Tuning a minibinder against a DegP-like PDZ domain

The target is the PDZ domain of the probable periplasmic DegP-like serine endoprotease from Hahella chejuensis.

Target sequence: LKDTGAVKRGWLGVLIQEVNKDLAESFNLNKPRGALVAQVMKGSPADKAGLQPGDVIVSYNGNEIGLSSELPHLVGRTSPGQKASMKVVRRG

Starting binder: MYIVTVRGRSFRFETEEEAEELVEEVFEAGLNALVSEGDESYVYVNPYEDEDYDEEEVEEALEDFEERYPVAP

Computed backbone of the complex, before any changes:
Amino acid sequence: LKDTGAVKRGWLGVLIQEVNKDLAESFNLNKPRGALVAQVMKGSPADKAGLQPGDVIVSYNGNEIGLSSELPHLVGRTSPGQKASMKVVRRG
Amino acid sequence: MYIVTVRGRSFRFETEEEAEELVEEVFEAGLNALVSEGDESYVYVNPYEDEDYDEEEVEEALEDFEERYPVAP
């Protein structure tokens, strides 16, 4: 495998999944949207911030998340030193 | 009511603006924060996270926050 040349990028340390219609209804979302957190890597930014498996990330820095694939792009484009805020829906 | 949690320490605020003041200081210290409002949570994270945090320095920062901000029970 070839390694990729990479610049430092923002990362959260989560594995995400699409939010399908059934999941959206379970979280009372008006439509399938957001990124479901499937796993949180120990010691990652997400872990230290208290994100948990089962959370649905619905916005990142004020940008509504439609498809889960949008989240990695938003995170990776965050400037070094820039704060990131995420709105999370959590079933309790 | 907003609750900001940093490394297991919780702080209680009446408004989002007050909670964001602590979050800004938390980020300046290189730490992450979770802000809870009812059933919704707002996660504030530095995606470039500190790479060489000294846990003793973190504890001192948390104690300083506890002296200056309302601590949740």

Every structure and binding verdict here comes from computation, not experiment.

1. The starting binder, our first baseline, has no reliable modelled placement and so no contacts to read. What is your best estimate: does p.Arg7Lys + p.Tyr48Leu + p.Asp50Glu, all in its loops, strengthen, weaken or preserve binding? Weakens, by this prediction. The candidate also lacks a trustworthy pose, so contacts offer no explanation. The baseline stays.

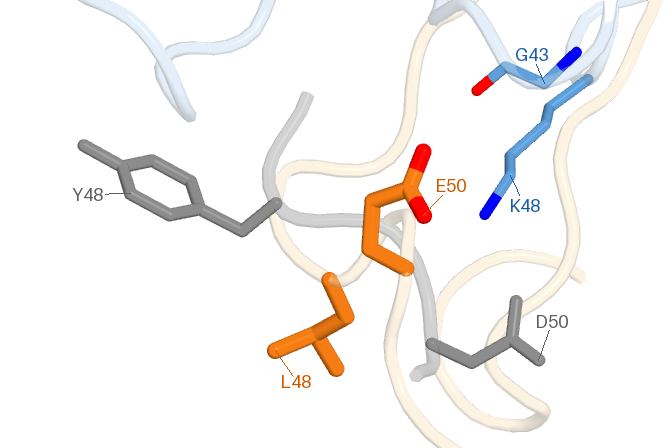
Mutations p.Tyr48Leu + p.Asp50Glu appear with target Gly43 and Lys48, the old binder overlaid on the new pose (old side chains gray, new orange, target blue). Only one of the repeated predictions is pictured each time, with dashes for its possible hydrogen bonds; the text counts only contacts that most of the models share.

2. Say we engineer p.Ser41Tyr + p.Val43Tyr + p.Tyr48Gln into the fourth strand and following loop of that unplaced binder. Gain, loss, or no real change? A predicted loss. Placement remains uncertain, leaving the cause unknown, and the mutations are dropped.

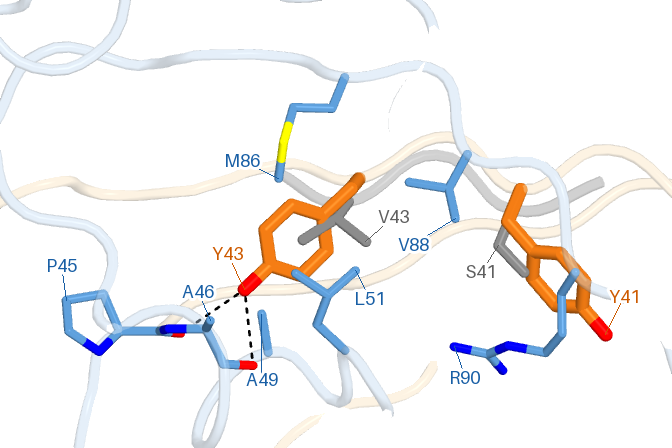
Mutations p.Ser41Tyr + p.Val43Tyr appear with target Leu51, Met86, Val88 and Arg90.

3. Would p.Phe27Trp + p.Ser41Ile + p.Val58Ile, in the first helix, fourth strand and second helix respectively, help or hurt? Help, the model predicts, and this becomes the baseline. A credible pose emerges: binder Ile41 hydrogen-bonds backbone to backbone with target Val88 and rests against Val88 and Arg90. Binder Trp27 covers target Gly81 to Lys83, while Ile58 makes no lasting contact. Isoleucine favors strands and may encourage pairing, but no mutation is isolated.

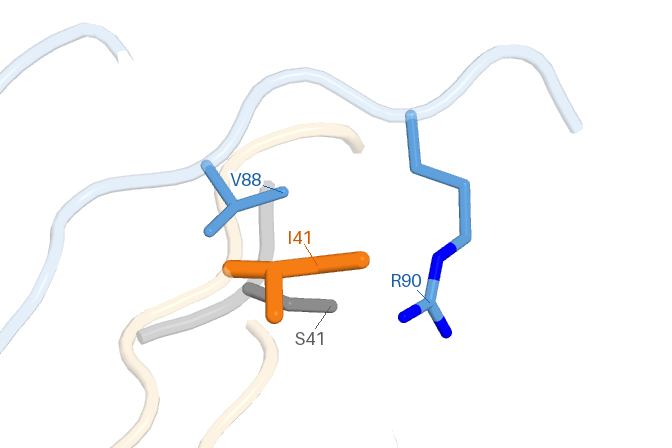
Mutation p.Ser41Ile appears with target Val88 and Arg90.

4. Binder Asp54 sits in a loop without consistent target contact. Do you expect p.Asp54Ser to strengthen, weaken or preserve binding? Strengthens, by this computed estimate, and it is kept. Ser54 makes no stable contact either. Binder Arg7 gains target Lys48, while binder Val43 and Pro47 lose target Ala49 and Gln82 respectively. Any benefit is presumably indirect.

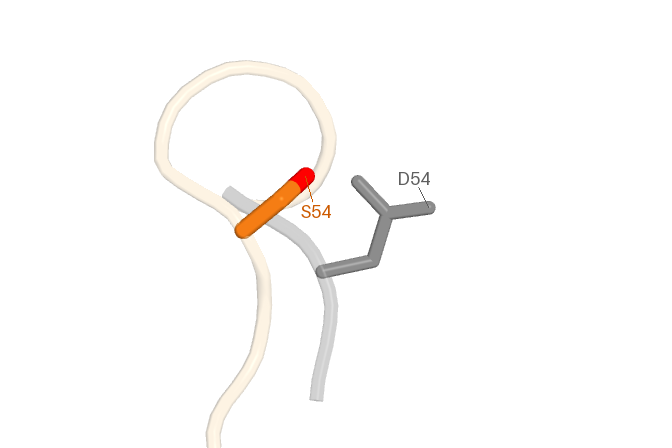
Mutation p.Asp54Ser appears in an overlay, with no target residue near enough to draw.

5. Binder Leu34, on the third strand, touches target Gly50, Ile41 pairs with target Val88, and loop residue Asp52 is unengaged. Say we introduce p.Leu34Ile + p.Ile41Leu + p.Asp52Pro. Gain, loss, or no real change? A modelled loss, so the baseline stands. Leu41 keeps the same partners and Ile34 adds target Ala49, though binder Arg7 leaves target Lys48. These shifts do not clearly explain the result.

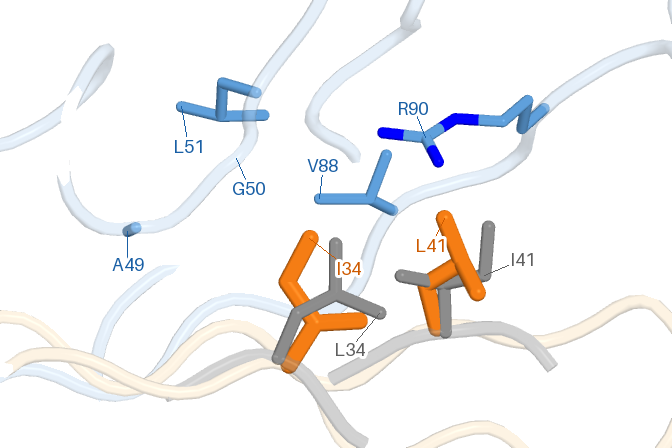
Mutations p.Leu34Ile + p.Ile41Leu appear with target Ala49, Gly50, Val88 and Arg90.

6. Binder Trp27 meets target Gln82 and Lys83, while binder Val43, Tyr44 and Val45 run along target Met86, Ser85 and Ala84. Would p.Trp27Phe + p.Val43Leu + p.Tyr44Glu + p.Val45Thr help or hurt? Hurt badly, in the prediction, and all are discarded. No dependable pose survives. Making the pairing strand more polar is a plausible cause, particularly where Val45 lay against target Leu12.

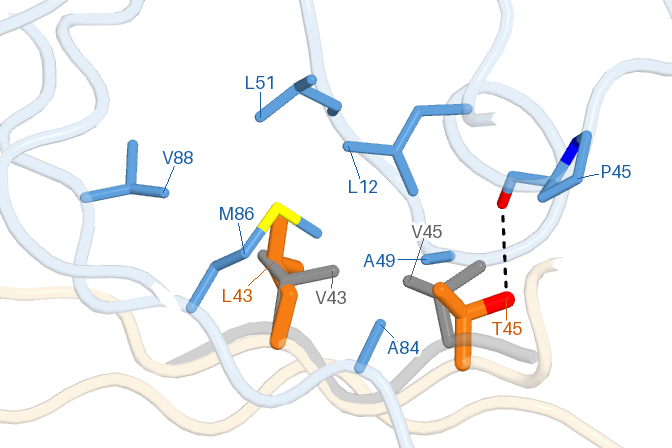
Mutations p.Val43Leu + p.Val45Thr appear with target Leu12, Leu51, Ala84 and Met86.

7. Binder Val43 touches target Leu51 and Met86, Pro47 bonds to the backbone of target Trp11, and Tyr48 spans the target loops around Gly10 and Thr78. Does p.Val43Leu + p.Pro47Leu + p.Tyr48Ser strengthen, weaken or preserve binding? Roughly preserves it, by this prediction, and the baseline stays. Ser48 only grazes target Gly81, but Leu43 adds target Val88 and Leu47 bonds to the backbone of target Gln82, perhaps compensating.

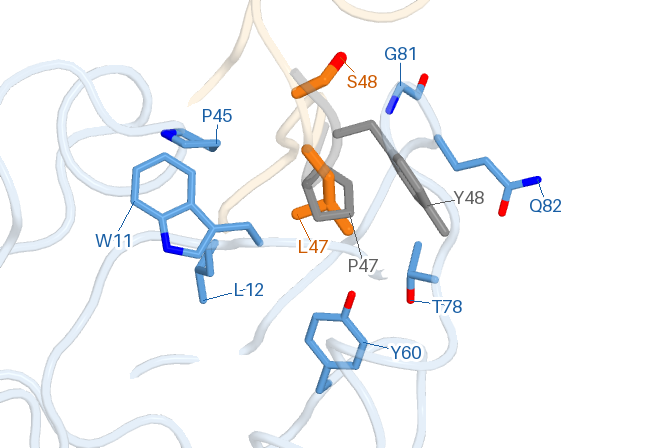
Mutations p.Pro47Leu + p.Tyr48Ser appear with target Trp11, Thr78, Gly81 and Gln82.

8. Binder Val43 and Val45 face a hydrophobic patch including target Leu12, Leu51 and Met86. Say we build p.Val43Tyr + p.Val45Phe. Gain, loss, or no real change? A computed loss, and neither is kept. Backbone pairing persists, but position 43 loses target Leu51 and binder Leu34 leaves target Gly50. The rings may be too bulky for a close fit.

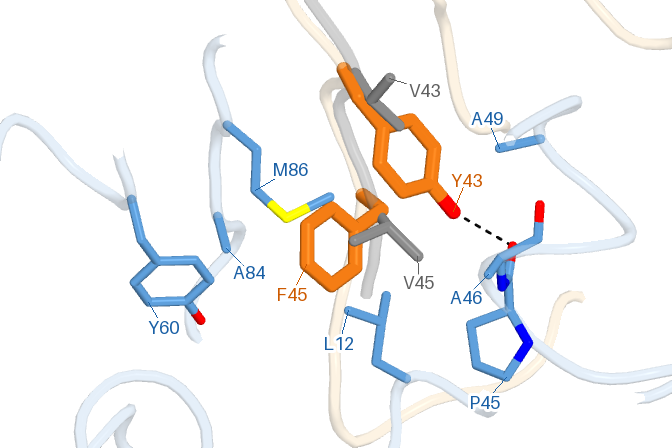
Mutations p.Val43Tyr + p.Val45Phe appear with target Leu12, Ala49, Ala84 and Met86.

9. Binder Val43 pairs with target Met86 and also leans on target Leu51. Would p.Val43Asn alone help or hurt? Hurt greatly, the model says, so valine stays. The binder can no longer be placed reliably. Asparagine is of similar size, which suggests that the cost lies in burying a polar amide among hydrophobic groups, or in its weaker strand preference.

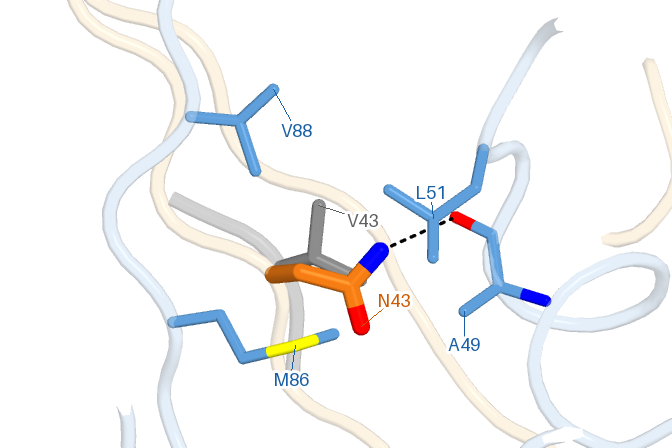
Mutation p.Val43Asn appears with target Ala49, Leu51, Met86 and Val88.

10. Binder Trp27 touches target Gln82 and Lys83, Leu34 touches target Gly50, and binder Ser36 and Asp64 are unengaged. Does p.Trp27Phe + p.Leu34Met + p.Ser36Thr + p.Asp64Ser strengthen, weaken or preserve binding? Preserves it, by this computed estimate, leaving the baseline unchanged. Phe27 retains target Lys83 and Met34 retains target Gly50, so these hydrophobic replacements seem to do similar work.

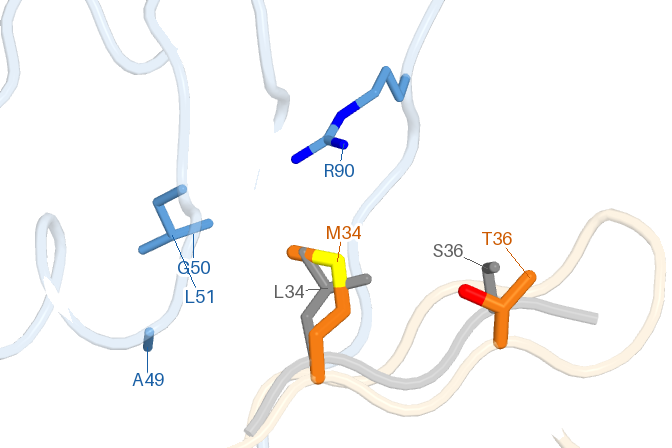
Mutations p.Leu34Met + p.Ser36Thr appear with target Gly50, Leu51 and Arg90.

11. Binder Ala33, on the third strand, brushes target Ala49, and loop residue Glu51 has no regular partner. Say we make p.Ala33Ser + p.Glu51Asp. Gain, loss, or no real change? A predicted gain, and both carry forward. Ser33 still only brushes Ala49, but Asp51 forms a salt bridge with target Lys48, and binder Tyr48 adds a hydrogen bond to target Gly10. The shorter acid may position its charge better, though it is not tested alone.

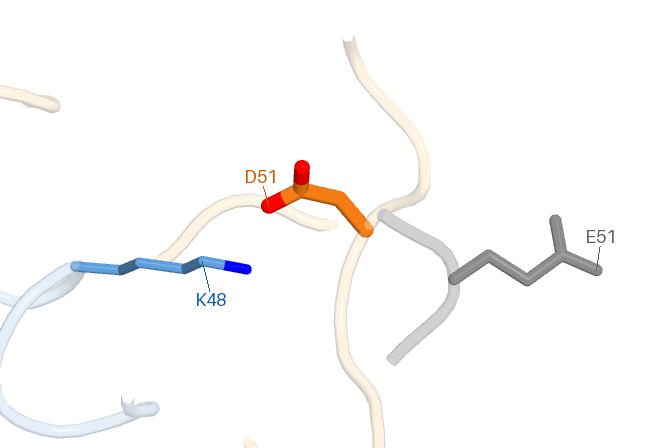
Mutation p.Glu51Asp appears with target Lys48.

12. Binder Leu34 meets target Gly50, and Tyr48 hydrogen-bonds to the backbones of target Gly10 and Thr78. Would p.Leu34Ile + p.Tyr48Thr help or hurt? Hurt, as modelled, and both are dropped. Ile34 adds target Ala49, but Thr48 reaches only target Gly81, and binder Pro47 loses its bond to target Trp11. A loosened binder loop is the likely cost.

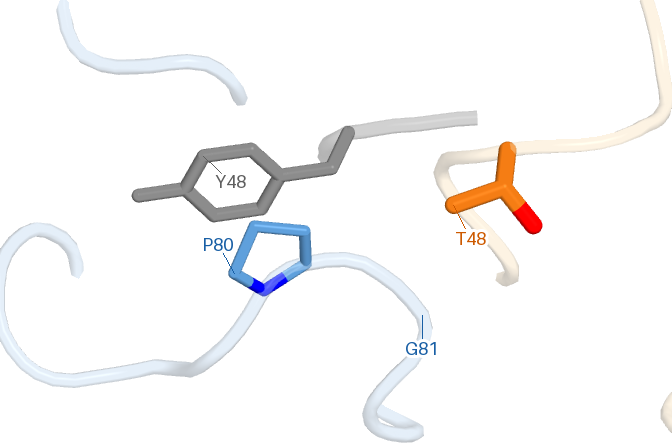
Mutation p.Tyr48Thr appears with target Pro80 and Gly81, the old binder overlaid on the new pose.

13. Binder Val43 contacts target Leu51 and Met86, while Glu49 in the binder's loop and Ala61 in its second helix lack steady partners. Does p.Val43Ala + p.Glu49Leu + p.Ala61Ile strengthen, weaken or preserve binding? Strengthens, by this prediction, making a new baseline. Ala43 keeps its pairing with Met86, Leu49 settles against target Pro45 and Lys48, and Ile61 stays unengaged. The leucine's added packing may outweigh the lost Leu51 contact.

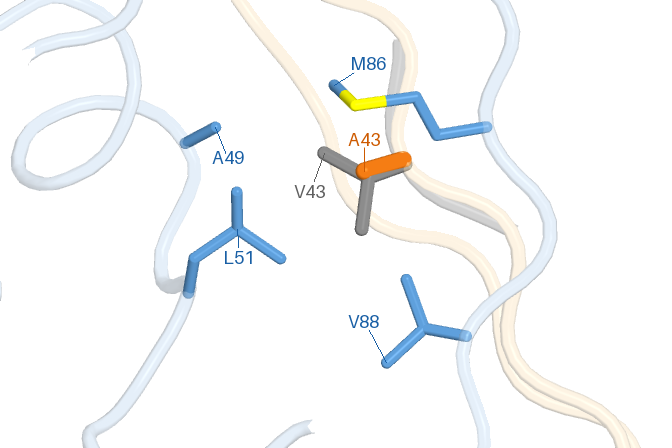
Mutation p.Val43Ala appears with target Ala49, Leu51, Met86 and Val88.

14. Binder Asp52 has no lasting target contact. Say we reverse its charge with p.Asp52Lys. Gain, loss, or no real change? No real change is predicted, so aspartate stays. The lysine finds no partner either, which probably explains why charge matters little here.

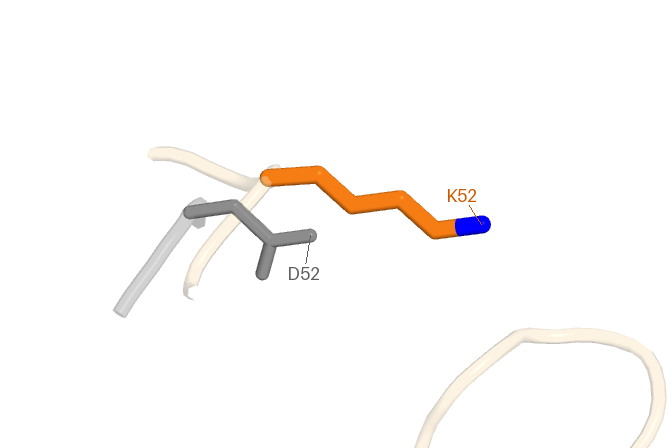
Mutation p.Asp52Lys appears with no target residue near enough to draw.

15. Binder Leu34 touches target Gly50, whereas the binder's helical Val26 and loop residues Asp50 and Pro70 are unengaged. Would p.Val26Ala + p.Leu34Met + p.Asp50Glu + p.Pro70Val help or hurt? Help, by computation, and all join the baseline. Flexible Met34 reaches target Leu51 as well as Gly50, and Glu50 skims target Lys48. The extra reach may contribute, but methionine also featured in neutral candidate 10, so credit is uncertain.

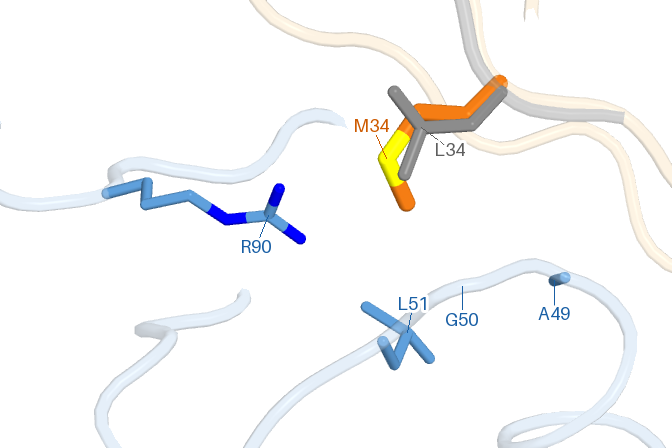
Mutation p.Leu34Met appears with target Ala49, Gly50, Leu51 and Arg90.

16. Binder Tyr48 lies against target Lys8 to Gly10 and Thr78 to Pro80. Does p.Tyr48Ala strengthen, weaken or preserve binding? Weakens, by this computed estimate, so tyrosine stays. Alanine keeps only target Pro80 and loses the hydrogen bonds. Binder Asn46 picks up target Gly81, apparently too little to replace a large ring and its hydroxyl.

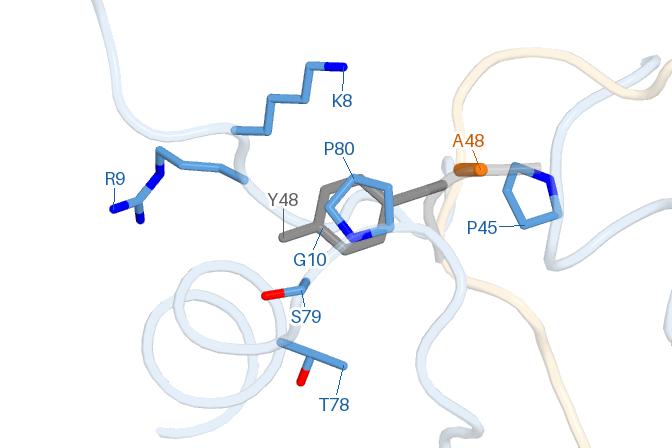
Mutation p.Tyr48Ala appears with target Arg9, Gly10, Thr78 and Pro80.

17. Binder Tyr42, on the pairing strand, rests against target Lys87. Say we remove its hydroxyl with p.Tyr42Phe. Gain, loss, or no real change? No real change in the model, and the baseline holds. Phenylalanine keeps the contact, suggesting that the ring suffices. A new salt bridge from binder Glu50 to target Lys8 brings no evident benefit.

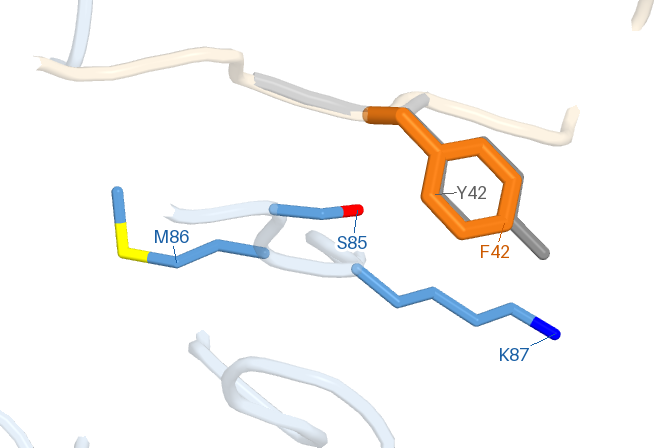
Mutation p.Tyr42Phe appears with target Ser85, Met86 and Lys87.

18. Binder Val45 touches target Leu12, Pro45 and Met86, while binder Tyr48 bridges the target loops and Asp51 pairs with target Lys48. Would p.Val45Ser + p.Tyr48Asp + p.Asp51Leu help or hurt? Hurt severely, as predicted, and none is kept. The pose becomes unreliable, probably because hydrophobic packing, an aromatic ring and a salt bridge are removed together.

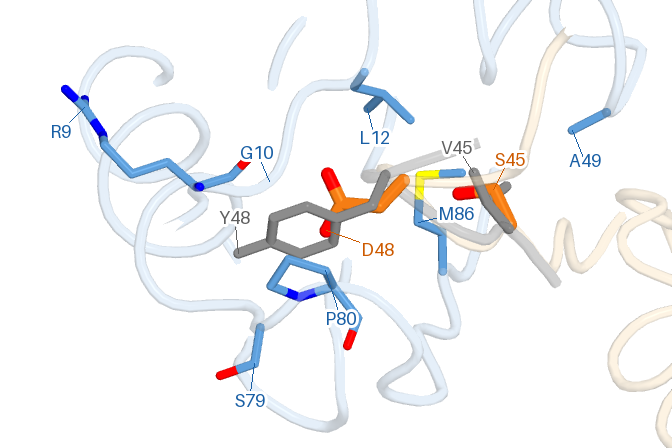
Mutations p.Val45Ser + p.Tyr48Asp appear with target Gly10, Leu12, Pro80 and Met86.

19. Binder Asn32, on the third strand, hydrogen-bonds to target Pro45, Tyr48 bonds to target Gly10 and Thr78, and binder Asp51 pairs with target Lys48. Does p.Asn32Tyr + p.Tyr48His + p.Asp51Trp strengthen, weaken or preserve binding? Weakens, by this prediction, and the baseline stays. Tyr32 trades its hydrogen bond for packing, His48 loses the bond to Gly10, and Trp51 forfeits the salt bridge. Binder Val45 also leaves target Leu12 and Pro45. Added bulk seems a poor substitute for these interactions.

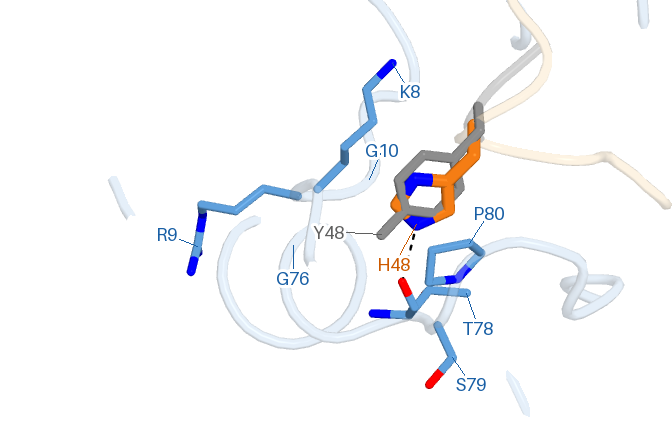
Mutation p.Tyr48His appears with target Lys8, Arg9, Gly10, Thr78 and Pro80.

The best design overall is candidate 15, which accumulates the mutations of candidates 3, 4, 11, 13 and 15. Its interface is confidently modelled, and its predicted binding is far better than that of the start.

Final binder: MYIVTVRGRSFRFETEEEAEELVEEAWEAGLNSMVSEGDEIYAYVNPYLEDDYSEEEIEEILEDFEERYVVAP

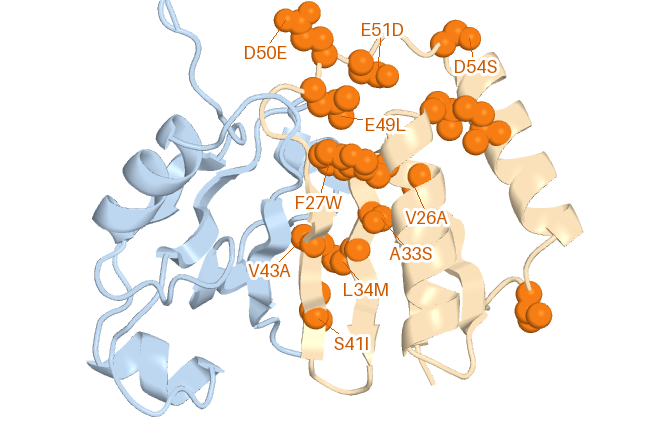
The final complex shows the target in pale blue and the binder in pale orange, with side chains that differ from the start as orange spheres.

The predictions favor a binder strand that pairs through positions 41, 43 and 45 with the backbones of target Val88, Met86 and Ala84. They favor isoleucine at 41, a nonpolar aliphatic residue at 43, where alanine suffices, and valine at 45. Between these, aromatic rings at 42 and 44 lie against target Lys87 and Ser85.

In the binder's following loop, they favor tyrosine at 48 to span the target loops, leucine at 49 against target Lys48, and aspartate at 51 to meet that lysine's charge. An aromatic residue at binder position 27, a hydrogen-bonding asparagine at 32 and methionine or leucine at 34 complete the edges, though many of these preferences rest on combined mutations.

The models argue against polar residues or large rings at binder positions 43 and 45, and against shrinking Tyr48 without compensating contacts nearby.